Scientist: How does an antibody grip a surface where arginines and acidic side chains lie close together, mixed with exposed hydrophobic groups? That is the problem at this site on glucose-inhibited division protein B from Oceanospirillales.

The target sequence is MIFDAGRRAAALALTVTLSLAGCDYRDAPEGAPLRALAAEPESYQGSLVATSGVVRGFDDPEHYWIEDEALNRVALAPMETARDHLGQRVQVVGTFHYEAGRGRWLEIRSLGPL

The starting antibody Fv is VH: EVQLQQSGAELVKPGASVKLSCTASGFTSTSYSMHWVKQRPEQGLEWIGRIDLGSGVAKYDPKFQGKATITADTSSNTAYLQLSSLTSEDTAVYYCARDDTFGYWGQGTTLTVSS VL: DIVLTQSQKFMSTSVGDRVSVTCKASQNVYEEFAWYQQKPGQSPKALIYSHNHRYSGVPDRFTGSGSGTDFTLTISNVQSEDLAEYFCQQFYNASFTFGGGTKLEIK

Backbone model:
């Protein structure tokens, strides 16, 4: 029972290749450590990222950031979401922003304890 | 009212060690970083290191590794700076500052190493 | 590692003037930059964080600007109480270095 599997396999390989090339993985967050976000912020502008660190803050004026042990820092917005996690080690998913003259921040989509 | 209160002035001999303290009060969170800064008139401000009060992990400027040891007692909201093998170059005012933005500073501790 | 240079060590001005204190970093520090005021006999006081954000209670005549390697603290409408030494600082990549300071004298 031998059939033309070579021609069908080639067609399936092309279809699978095109399907993989056409898959939209842009909705999934990109894992990025804080050191990468700090070192190459332009490269991550507008990206949906997942990162982790400890929430730090200052109260006058009130502002918050996520920080790793090497002191790489990314600001967090909105403040009320970050405030509830002050001092906690968290995973954050959010849109990463960088603007010259403003800095780098995460627009939080979700934030939860580790 | 928030405050960083540092220990009093020290007069010590060369070769000795000293331990300076900085106590935070009036803050609602105990999870923060504390920095130490050295000031000499002709040398300006020099960052020594920091400690994360939550984890107890300290980091140092390479120039102060082996000279400075930063520790903390979270139950008393106190950070410490120990300086070893003191020389005249260690004569300075030492400040603590809270958080990586240095938003709050202590009043300073004068250390004099007599020679 | 990162050197901050405040090229003017001394500046003299008059009440009501506008003065600019400059600071240059030896490499790009992005927006991880701060300014401090130290009045005679006092500890440093934070003025500006993240290159242009004023701390609470800092008069709006103090303005930070710049990014990358070139930063400026501008004091408009200088007051007699602005007599102080002004220090820049970078905190990029966890190496916290300060400029050498600029002493502002008020006539």

Colleague: All structures and binding outcomes here are computational predictions, not experimental measurements. Numbering is sequential along each chain. Binder residues are marked VH or VL, and all others belong to the target. Each round mutates the working design, meaning the best so far.

Scientist: What happens with VH T101S and VL E32F together?

Colleague: The pair is disfavored by the calculation. VH Thr101 originally rests against Trp65, and VL Glu32 forms a salt bridge with Arg104. Phenylalanine cannot supply that charge, which may matter, but the variant has no reliable pose and neither mutation can be blamed alone.

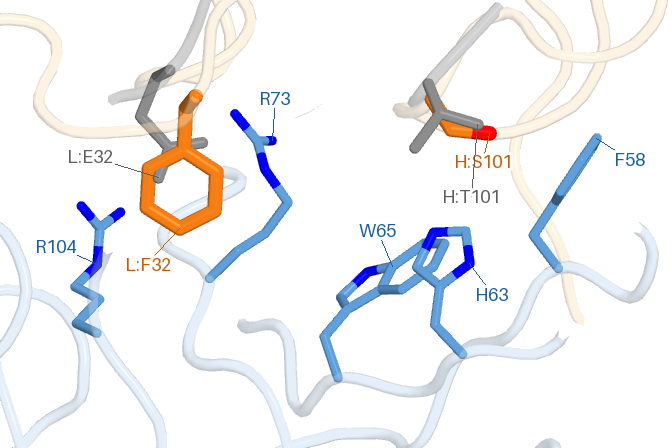
VL E32F and VH T101S are overlaid on the earlier pose near Trp65 and Arg104, with old side chains gray, new ones orange and target residues blue. Dashes in these pictures mark polar contacts in a single prediction; some don't hold up in repeat predictions, and the text doesn't count them.

Scientist: What about VL E31S?

Colleague: It is predicted to weaken binding. VL Glu31 hydrogen bonds to Tyr98 and the backbone of Gly101, while lying against Ala100 and Gly103. Serine is probably too short to span those partners, though the variant cannot be placed with confidence.

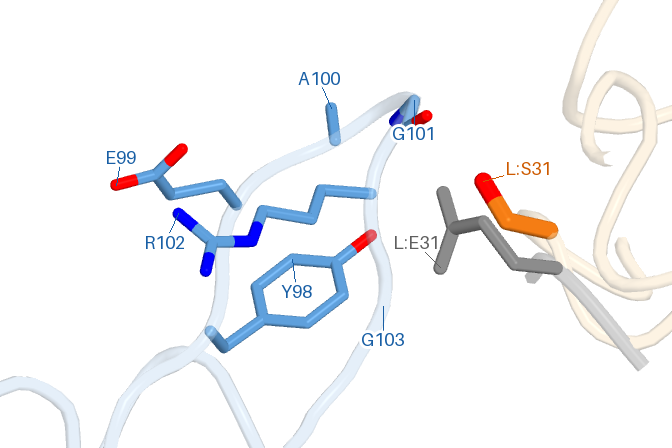
VL E31S is overlaid on the earlier pose beside Tyr98, Gly101 and Gly103.

Scientist: And VH D99G, in CDR-H3?

Colleague: That gives a poorer predicted binder. VH Asp99 only grazes Gly57 and Phe58, and the variant's pose is uncertain, so contacts don't explain the result. Glycine might loosen the loop.

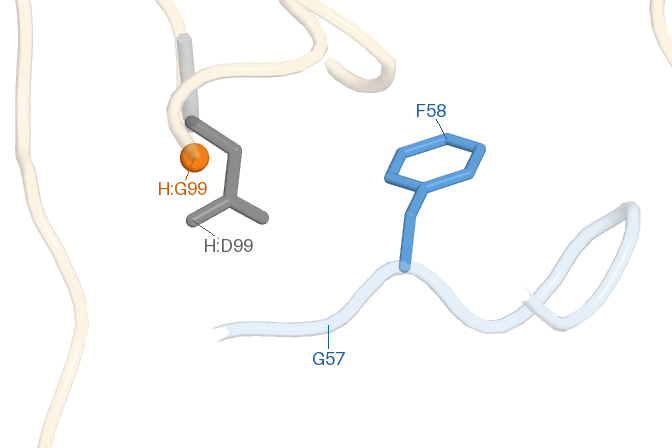
VH D99G is overlaid on the earlier pose near Gly57 and Phe58.

Scientist: How does VL E32T fare?

Colleague: It is computed to be unfavorable, so the starting sequence remains the working design. No dependable pose emerges, but neutral threonine cannot replace the salt bridge to Arg104, which suggests that the charge matters at this CDR-L1 position.

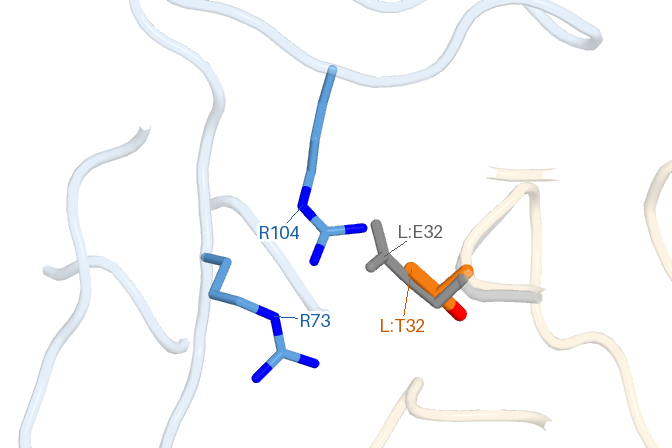
VL E32T is overlaid on the earlier pose near Arg73 and Arg104.

Scientist: And VL E32D?

Colleague: It is strongly favored by the calculation and enters the working design. Aspartate keeps the salt bridge to Arg104 without glutamate's packing against that residue. Being one methylene shorter, it may hold the charge at a better distance with less flexibility, although the contacts alone don't explain so large a gain.

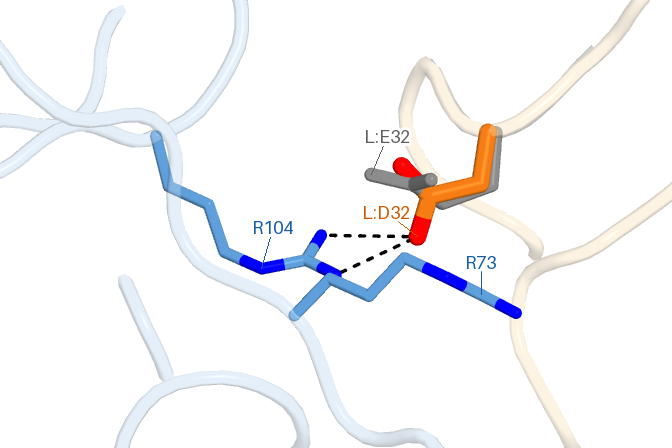
VL E32D is shown with Arg73 and Arg104.

Scientist: What does VL E31H do next door?

Colleague: It is predicted to weaken binding greatly. Glutamate's hydrogen bonds to Tyr98 and Gly101 are again at stake, and the variant has no trustworthy pose. Taken with serine, histidine suggests that this spot needs the reach and acceptor oxygens of glutamate, beyond mere polarity.

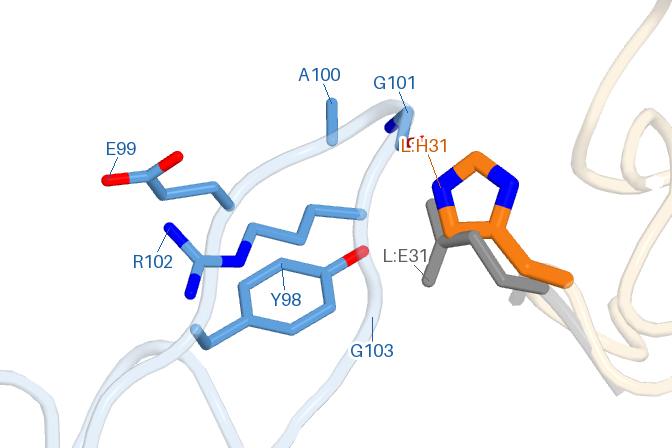
VL E31H is shown with the target stretch from Tyr98 to Gly103.

Scientist: What about VL Y55F, in CDR-L2?

Colleague: Predicted binding is essentially unchanged, and the working design keeps tyrosine. Either ring lies against Phe58, so the hydroxyl appears dispensable.

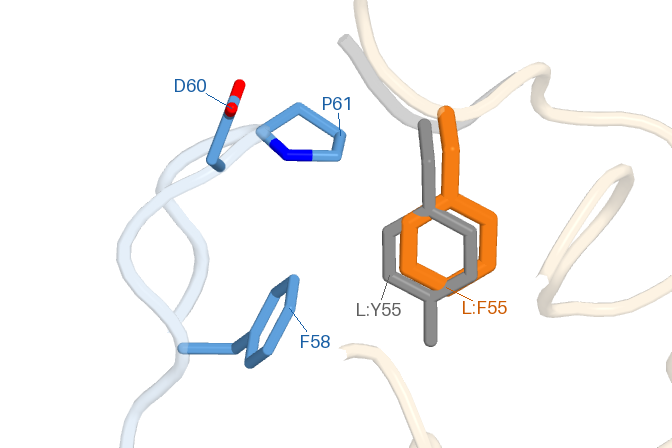
VL Y55F is shown with Phe58, Asp60 and Pro61.

Scientist: And VL F96L, in CDR-L3?

Colleague: The calculation is about indifferent, so phenylalanine stays. Its ring contacts Leu71 and Arg73, whereas leucine only brushes Leu71. That extra packing seems to contribute little.

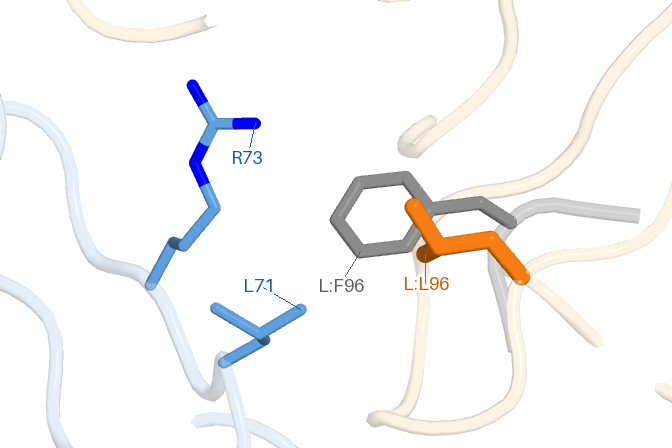
VL F96L is shown with Leu71 and Arg73.

Scientist: How does VL Y55V compare with the working design?

Colleague: It is a poorer predicted binder. Valine gives up the Phe58 contact and scarcely reaches Asp60, while neighboring VL Ser56 loses its hydrogen bond to Asp60. Since phenylalanine is tolerated, the useful feature is probably a ring large enough to meet Phe58.

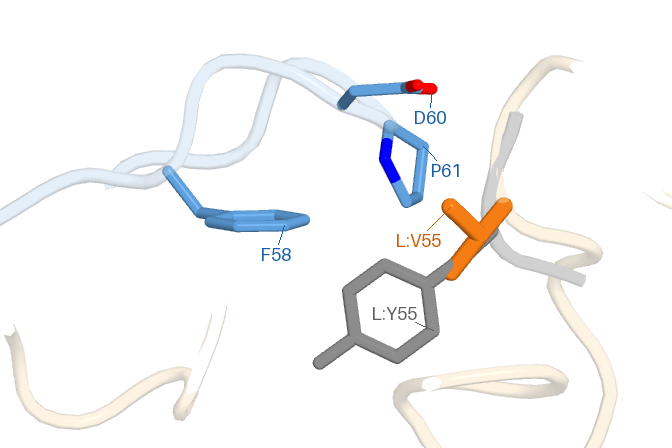
VL Y55V is shown with Phe58, Asp60 and Pro61.

Scientist: This round combines VH Y32F and VL S56D. What happens?

Colleague: Together they are computed to be unfavorable. VH Tyr32 has a glancing contact with Arg56, and VL Ser56 hydrogen bonds to Asp60; neither replacement keeps a stable contact. Repulsion between the new aspartate and Asp60 is plausible, but the round doesn't separate the mutations.

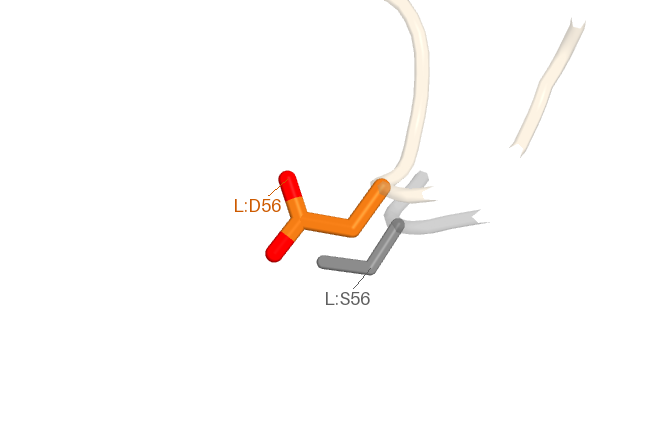
VL S56D is shown with the old binder overlaid on the new pose and no target residue near enough to draw.

Scientist: And VH G103L?

Colleague: The calculation disfavors it. Leucine settles against Phe58, which glycine hardly reaches, but VL Tyr30 loses a hydrogen bond to the backbone of Ala39. Added bulk in CDR-H3 may shift the binder, gaining local packing at a cost elsewhere.

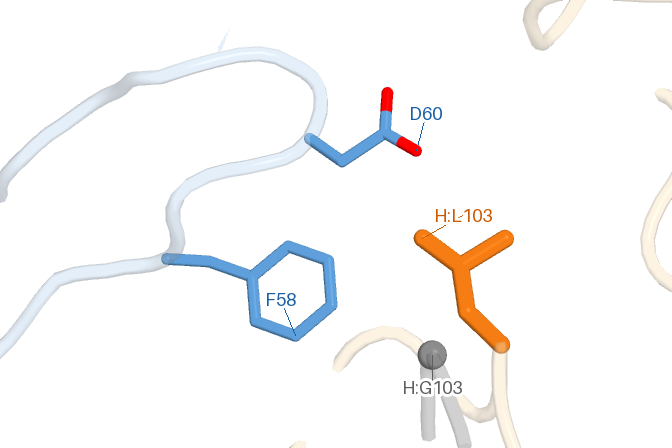
VH G103L is shown with Phe58 and Asp60.

Scientist: What does VL F91Y do?

Colleague: It is predicted to strengthen binding and is carried forward. This CDR-L3 residue keeps the hydrogen bond from its backbone to Arg73 but loses its packing there. The new hydroxyl has no evident target partner, so the contacts leave the gain unexplained.

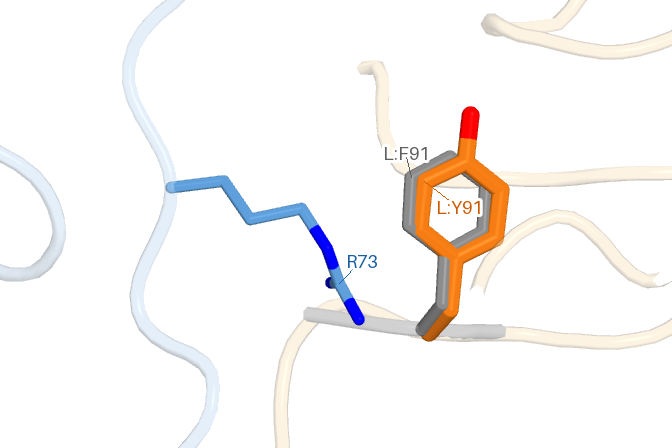
VL F91Y is shown with Arg73.

Scientist: What about VH D100S with VL N93G?

Colleague: The pair gives a better predicted binder, and both mutations join the working design. VH Asp100 forms a salt bridge with Arg73 but sits near the like charge of Glu67. Serine hydrogen bonds to Glu67 and still touches Arg73, which now pairs with VL Asp32.

Elsewhere, VH Arg50 loses both its salt bridge to Glu67 and its close approach to positive Arg56, and bonds to the backbone of Glu69. VH Ser29 meets Leu86, while VH Asp99 leaves Phe58. Relief of repulsion is a reasonable inference, but VL Gly93 could contribute through loop shape, even though that position makes no lasting target contact before or after.

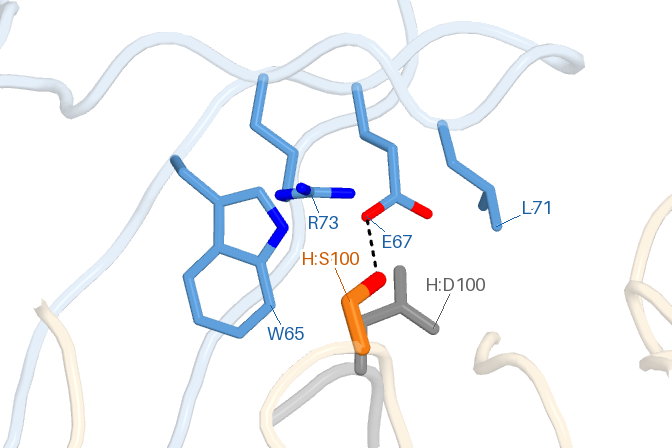
VH D100S is shown with Trp65, Glu67, Leu71 and Arg73.

Scientist: And VH T101E with VL Y55F?

Colleague: That combination is computed to be favorable, and both are kept. VH Thr101 has no persistent contact by this stage, whereas glutamate forms a salt bridge with Arg73, hydrogen bonds to His63 and lies against Trp65. VL Phe55 preserves the Phe58 contact, and VL Ser56 gains a hydrogen bond to the backbone of Asp60.

Arg73 also trades packing against VH Ser100 for a hydrogen bond, and loses its bonds to VL Asp32 and the VL Tyr91 backbone. The glutamate probably drives the gain, since VL Y55F alone is neutral, though that comparison comes from an earlier background.

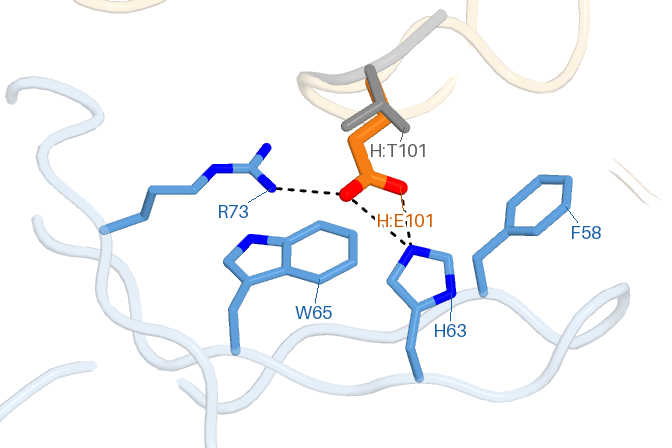
VH T101E is shown with Phe58, His63, Trp65 and Arg73.

Scientist: What happens with VL D32I and VL F96S?

Colleague: The result is a far poorer predicted binder, and neither is kept. Isoleucine removes the charge facing Arg104, and serine removes the ring resting on Leu71. The first loss fits the result for threonine at VL position 32, but with two mutations and no credible pose, their shares are unknown.

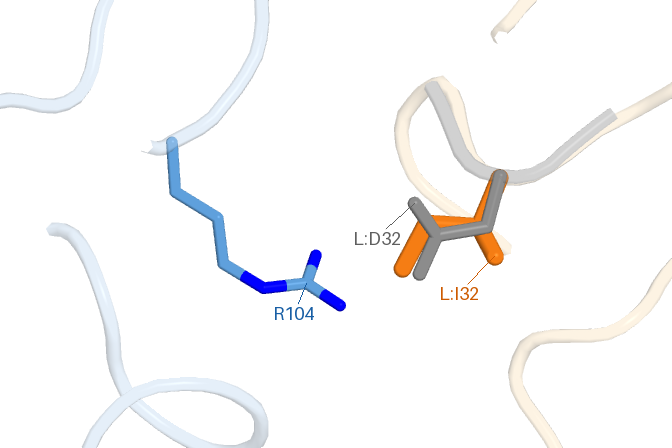
VL D32I is overlaid on the earlier pose beside Arg104.

Scientist: Which design comes out best overall?

Colleague: The one carrying VH D100S and T101E with VL E32D, Y55F, F91Y and N93G. It is a far better predicted binder than the start, with a confidently modelled interface.

Its sequence is VH: EVQLQQSGAELVKPGASVKLSCTASGFTSTSYSMHWVKQRPEQGLEWIGRIDLGSGVAKYDPKFQGKATITADTSSNTAYLQLSSLTSEDTAVYYCARDSEFGYWGQGTTLTVSS VL: DIVLTQSQKFMSTSVGDRVSVTCKASQNVYEDFAWYQQKPGQSPKALIYSHNHRFSGVPDRFTGSGSGTDFTLTISNVQSEDLAEYFCQQYYGASFTFGGGTKLEIK

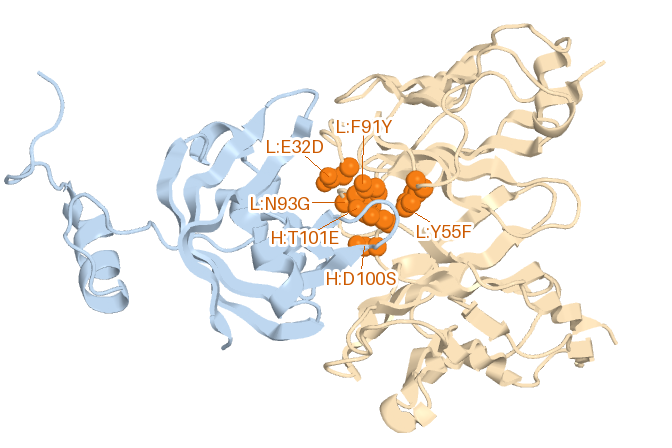
The whole final complex shows the target in pale blue and the binder in pale orange, with side chains that differ from the start as orange spheres.

Scientist: So what does this target want from a binder?

Colleague: The predictions favor precisely placed acids: a short one at VL Asp32 for Arg104, a longer one at VL Glu31 for Tyr98 and the Gly101 backbone, and probably VH Glu101 for Arg73 and His63. Beside Glu67, they appear to prefer a small, neutral hydrogen bonding group, as in VH Ser100.

They also favor an aromatic ring at VL position 55 against Phe58, and tyrosine at VL position 91 near Arg73. VL position 96 accepts phenylalanine or leucine beside Leu71. VH Asp52 pairs with Arg56, and VL Tyr30 and VL Tyr49 cover Pro41 and Pro61 respectively, although no round tests those positions.

The calculations argue against removing either CDR-L1 acid, shrinking VL position 55 to valine, replacing VH Asp99 with glycine or enlarging VH Gly103 to leucine. More tentatively, they discourage putting an acid next to Asp60 or Glu67, so check the target's nearby carboxylates before adding a negative charge.